The target was the bleomycin resistance protein.

Target sequence: MDYQTVIPEFVVSNIEKSRHFYCDLLGFSVEYERPEEKFLFLSLEDCQLMLEEGSAEELAQLTYPFGRGVNISFGIEDVPQLHQKLLEADYPIHRPLTKREFRVGDSFIYPHEFAILDPDGYFLRFSE

Starting nanobody sequence: EVQLVESGGGLVQAGGSLRLSCAASGRSIRLYEIGWFRQAPGKERTFVARITFFGGSTYYADSVKGRFTISRDNAKNTVYLQMNSLKPEDTAIYYCAAKDLLIPGNDYNYWGQGTQVTVSS

All structures, and all effects on the binding interface, were computed rather than measured.

## Step 1

With aspartate in place of Lys99 and valine in place of Leu102, both in the binder's CDR3, the predicted interface was far worse than that of the parent sequence (the best design so far). Lys99 had lain against target Lys17, and Leu102 against target Tyr91 and Pro92. The variant could not be placed reliably, so its contacts offered no explanation, and it was dropped.

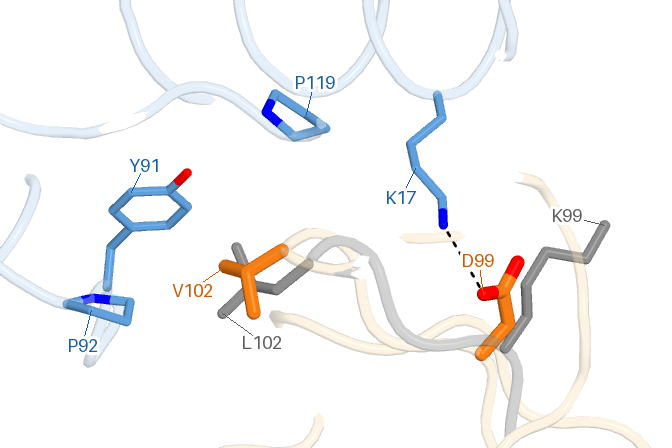
Asp99 and Val102 (orange) are shown with the old side chains (gray) and target Lys17, Tyr91 and Pro92 (blue). Throughout, dashed lines are the polar contacts of just the one model drawn; only those that persist from model to model count as bonds in the text.

## Step 2

Histidine in place of Thr52 and glutamate in place of Lys99 greatly weakened the modelled interaction. Thr52, in CDR2, had rested on His20, in the same target helix as Lys17. A ring may have crowded that spot, but no dependable binding position emerged, and neither substitution was kept.

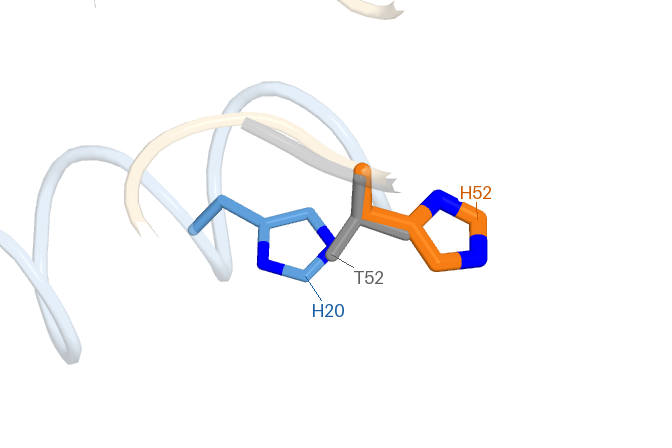
Histidine in place of Thr52 is shown with target His20.

## Step 3

Once arginine stood in place of both Leu31 and Leu102, expected affinity was much lower. These leucines, from CDR1 and CDR3, had both met target Tyr91. Long, charged side chains plausibly suited that aromatic patch poorly, although the new geometry was uncertain. The leucines stayed.

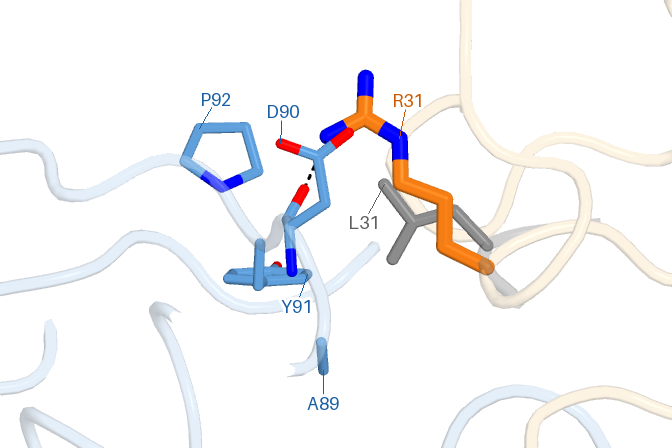
Arginine in place of Leu31 appears with target Ala89 through Pro92.

## Step 4

The predicted interface for phenylalanine in place of Leu31 and valine in place of Leu102 fell far below that of the parent sequence. The packing around target Tyr91 and Pro92 gave way to an unsettled complex. Both rejected residues were nonpolar, suggesting that shape mattered as well as hydrophobicity.

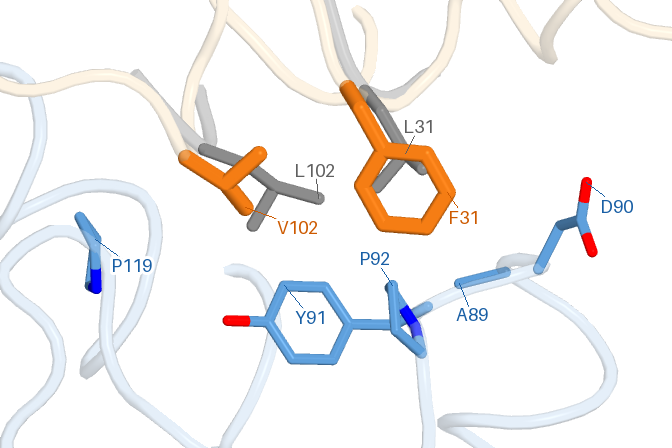
Binder Phe31 and Val102 are drawn with target Tyr91, Pro92 and Pro119.

## Step 5

In the variant with phenylalanine in place of Leu31 and tyrosine in place of Gly105, the computed interaction was much weaker. Leu31 had touched target Tyr91, while the backbone of Gly105, in CDR3, had hydrogen-bonded to target Ser13 and Lys17. Either ring might have been too bulky, but the variant had no clear placement and was discarded.

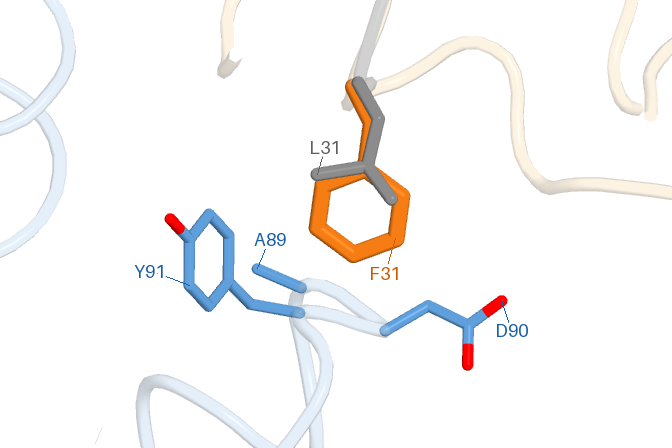
Binder Phe31, overlaid on the parent's pose, appears with target Ala89, Asp90 and Tyr91.

## Step 6

With methionine in place of Leu31 and valine in place of Pro104, predicted affinity fell sharply. The old residues had met target Tyr91 and Tyr64, respectively, and the new contacts could not be assigned. Losing proline may have loosened CDR3. The parent sequence was retained.

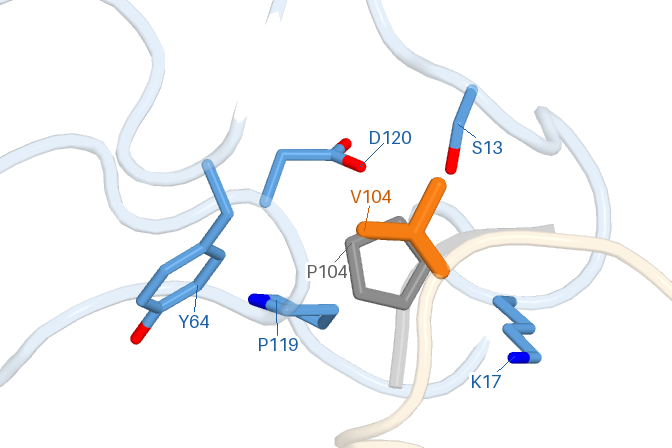
Valine in place of Pro104 is shown with target Tyr64, Pro119 and Asp120.

## Step 7

Tryptophan in place of Phe54 and threonine in place of Asn106 gave a far poorer modelled interface. Phe54, in CDR2, had covered target His20 and Leu25, and Asn106, in CDR3, had hydrogen-bonded to target Asn14. No trustworthy arrangement showed what the larger ring or shorter polar group did, and both were dropped.

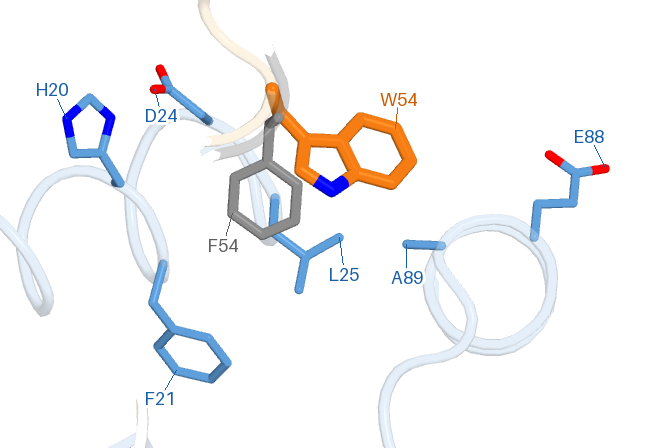
Binder Trp54, overlaid on the parent's pose, appears with target His20, Asp24 and Leu25.

## Step 8

With asparagine in place of Lys99 and serine in place of Asp100, the predicted interaction was strengthened. Asn99 hydrogen-bonded to target Lys17, which Lys99 had only leaned on, and Ser100 kept the backbone bond to it. Exchanging a positive charge beside that lysine for a neutral amide may have helped, though neither substitution was tested alone. Binder Leu101 traded target Lys17 for Phe21, and binder Asn106 still touched target Asn14 but lost its hydrogen bond. This variant became the parent sequence.

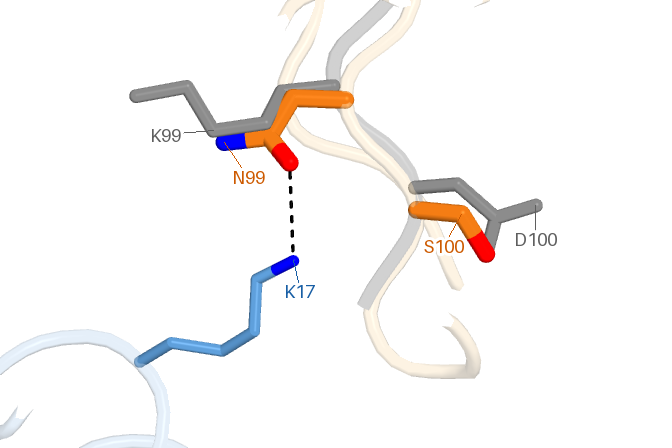
Binder Asn99 and Ser100 are shown with target Lys17.

## Step 9

Once isoleucine was in place of Ser100 and arginine in place of Gly105, expected affinity was far lower. Both positions had bonded to target Lys17 through their backbones. Larger side chains may have distorted the loop, but the complex was too uncertain to tell. Neither was carried forward.

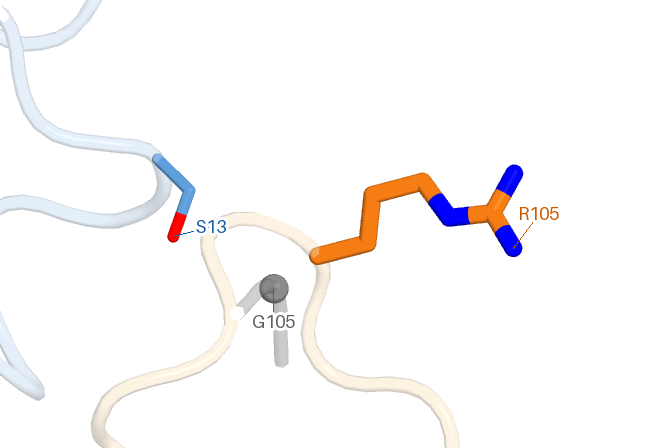
Binder Arg105, overlaid on the parent's pose, appears with target Ser13.

## Step 10

The computed interface for lysine in place of Arg30 and isoleucine in place of Asn99 was about equal to that of the parent sequence. Lys30, in CDR1, preserved the contact with target Ala89 and salt bridge to Asp90, and added a hydrogen bond to the target's Glu88 backbone. Nonpolar Ile99 lost the bond to target Lys17 and only grazed it. The effects may have cancelled or both been small. The parent sequence stood.

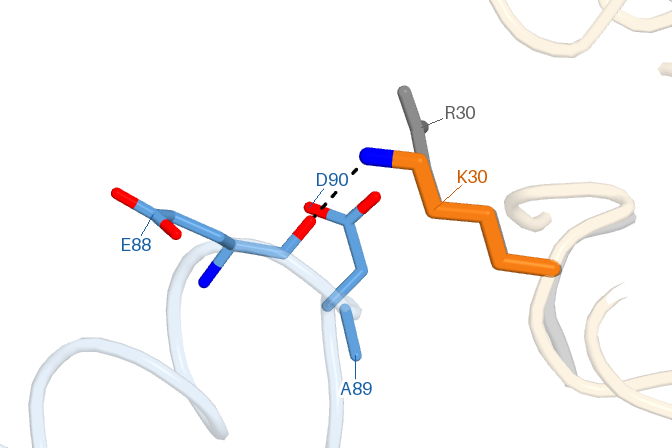
Lysine in place of Arg30 is drawn with target Glu88, Ala89 and Asp90.

## Step 11

Methionine in place of Phe54 and threonine in place of Ser100 greatly weakened the predicted interaction. Phe54 had spanned target His20, Asp24 and Leu25, whereas flexible methionine merely brushed the last two. Thr100 kept its backbone bond and binder Arg30 gained one to target Glu88, but binder Leu101 left target Tyr91 and Pro119, and binder Leu31 left target Asp90. Lost packing probably outweighed the gain, and the pair was rejected.

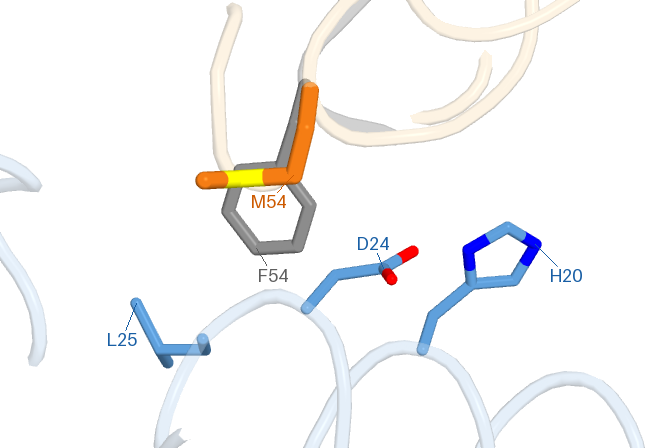
Methionine in place of Phe54 appears with target His20, Asp24 and Leu25.

## Step 12

With threonine in place of Leu101 and serine in place of Gly105, modelled affinity dropped steeply. Leu101 had nestled among target Phe21, Tyr91 and Pro119, a pocket likely ill-suited to a smaller, polar residue. Serine might also have strained the loop by target Ser13. The variant found no convincing position and was set aside.

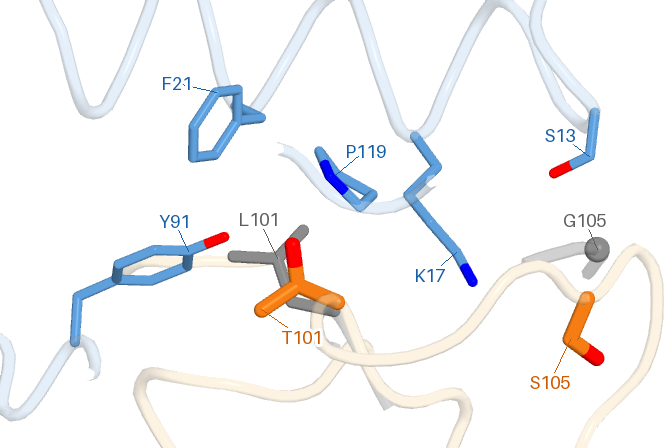
Binder Thr101 and Ser105 are shown with target Ser13, Phe21, Tyr91 and Pro119.

## Step 13

Aspartate in place of Ser100 and threonine in place of Gly105 made the predicted interface far worse. Both backbones still bonded to target Lys17, but Thr105 lost the bond to target Ser13. Binder Leu101 exchanged target Tyr91 for Lys17, and binder Pro104 left target Tyr64, although binder Ser28 gained a backbone bond to target Asp90. Branched threonine may have shifted CDR3. Neither substitution was kept.

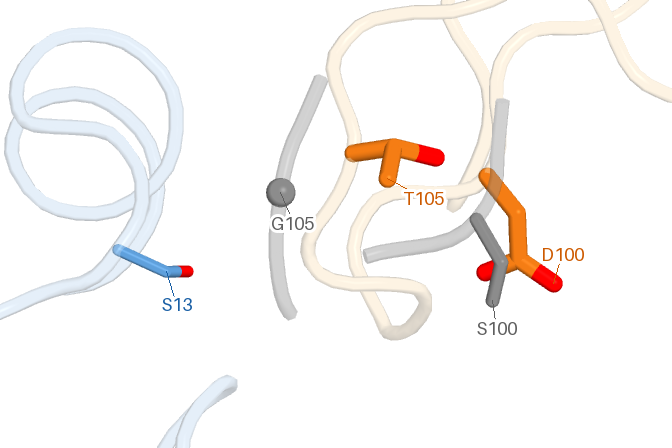
Binder Thr105 and Asp100 are drawn with target Ser13.

## Step 14

In the variant with histidine in place of both Gly105 and Asn106, the computed interaction was much weaker. His105 retained its backbone bonds and added packing against target Ser13 and Leu59, His106 still met target Asn14, and binder Leu101 regained target Lys17. These contacts did not explain the decline. The parent sequence remained.

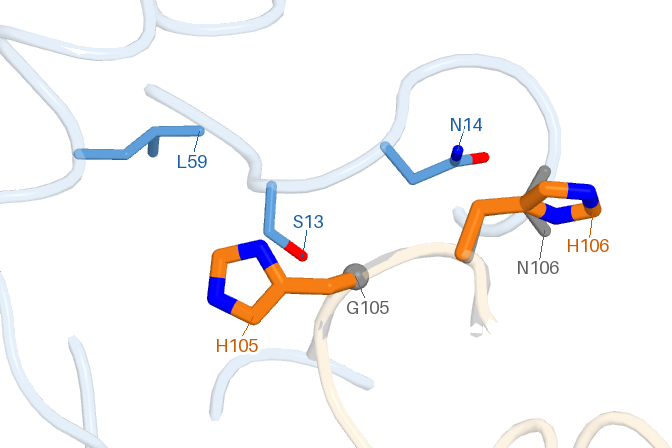
Binder His105 and His106 appear with target Ser13, Asn14 and Leu59.

## Step 15

Once histidine was in place of Phe53 and isoleucine in place of Phe54, expected affinity was much lower. His53 stayed against target Lys17, and Ile54 against target Asp24 and Leu25, but both lost target His20. The CDR2 phenyl rings apparently covered that histidine better, and they were retained.

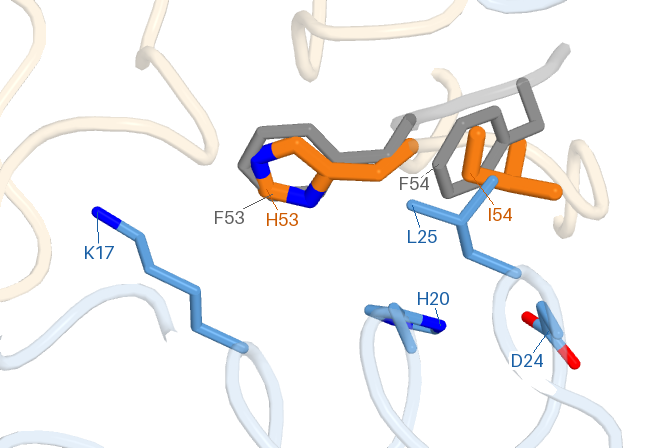
Binder His53 and Ile54 are shown with target Lys17, His20, Asp24 and Leu25.

## Step 16

The modelled interface for asparagine in place of Phe54 and isoleucine in place of Leu101 was far worse than that of the parent sequence. Ile101 kept leucine's partners, but small, polar Asn54 held only target His20, losing Asp24 and Leu25, which made it the likelier cause. Binder Asn106 also left target Asn14. New hydrogen bonds from binder Arg30 and Gly105 to target Glu88 and Asn14 did not compensate, and the variant was dropped.

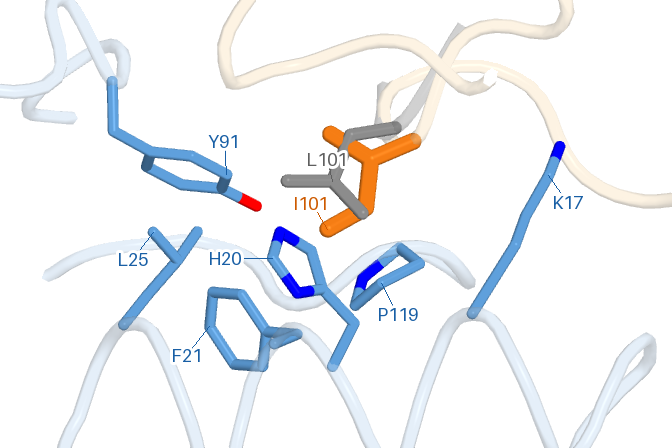
Isoleucine in place of Leu101 appears with target Phe21, Leu25, Tyr91 and Pro119.

## Step 17

With asparagine in place of Arg27 and isoleucine in place of Leu101, the predicted interaction was strengthened. Arg27, in CDR1, had only skimmed target Pro92, and Asn27 made no lasting contact. Ile101 held target Phe21, Tyr91 and Pro119 while also reaching Lys17. Binder Arg30 gained a bond to the target's Glu88 backbone, and binder Phe54 lost target Asp24. Isoleucine may have fitted the pocket better, but its effect was not separated from that of Asn27. Both were kept.

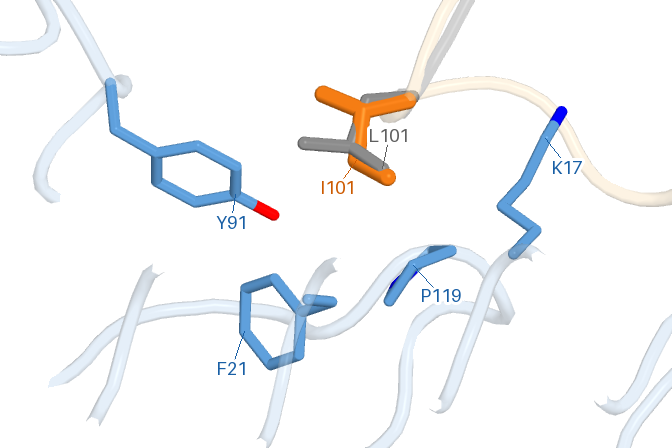
Isoleucine in place of Leu101 is drawn with target Lys17, Phe21, Tyr91 and Pro119.

## The resulting design

The best design came from step 17 and carried Asn27, Asn99, Ser100 and Ile101. Its interface was confidently modelled and predicted to be far better than the starting one.

Final sequence: EVQLVESGGGLVQAGGSLRLSCAASGNSIRLYEIGWFRQAPGKERTFVARITFFGGSTYYADSVKGRFTISRDNAKNTVYLQMNSLKPEDTAIYYCAANSILIPGNDYNYWGQGTQVTVSS

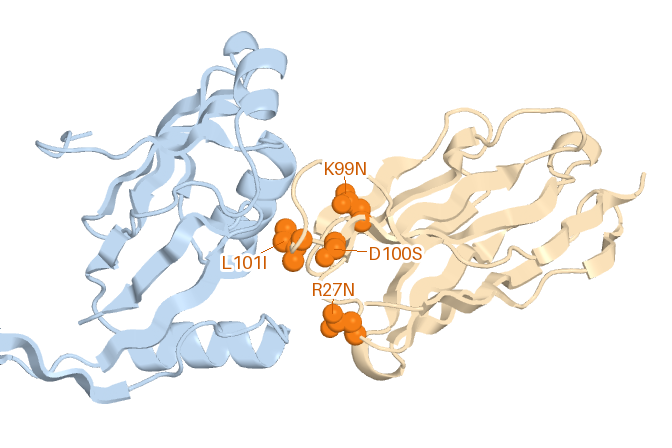
The final complex shows the target in pale blue, the binder in pale orange and the substituted side chains as orange spheres.

The predictions favored a CDR3 that surrounded target Lys17 with hydrogen bonds, from binder Asn99 and the backbones of Ser100, Ile103 and Gly105. This went with a neutral residue at binder position 99, a small one at 100 and glycine at 105. They also favored isoleucine or leucine at 101 in the target's Phe21, Tyr91 and Pro119 pocket, leucines at 31 and 102 against target Tyr91, phenylalanines at 53 and 54 over target His20, and a positive side chain at 30 near target Asp90.

Because substitutions came in pairs, the warnings were less certain for any one position. The predictions disfavored binders that replaced Gly105, Phe54, Leu31 or Leu102, or that carried an acidic residue at 99 or a polar one at 101.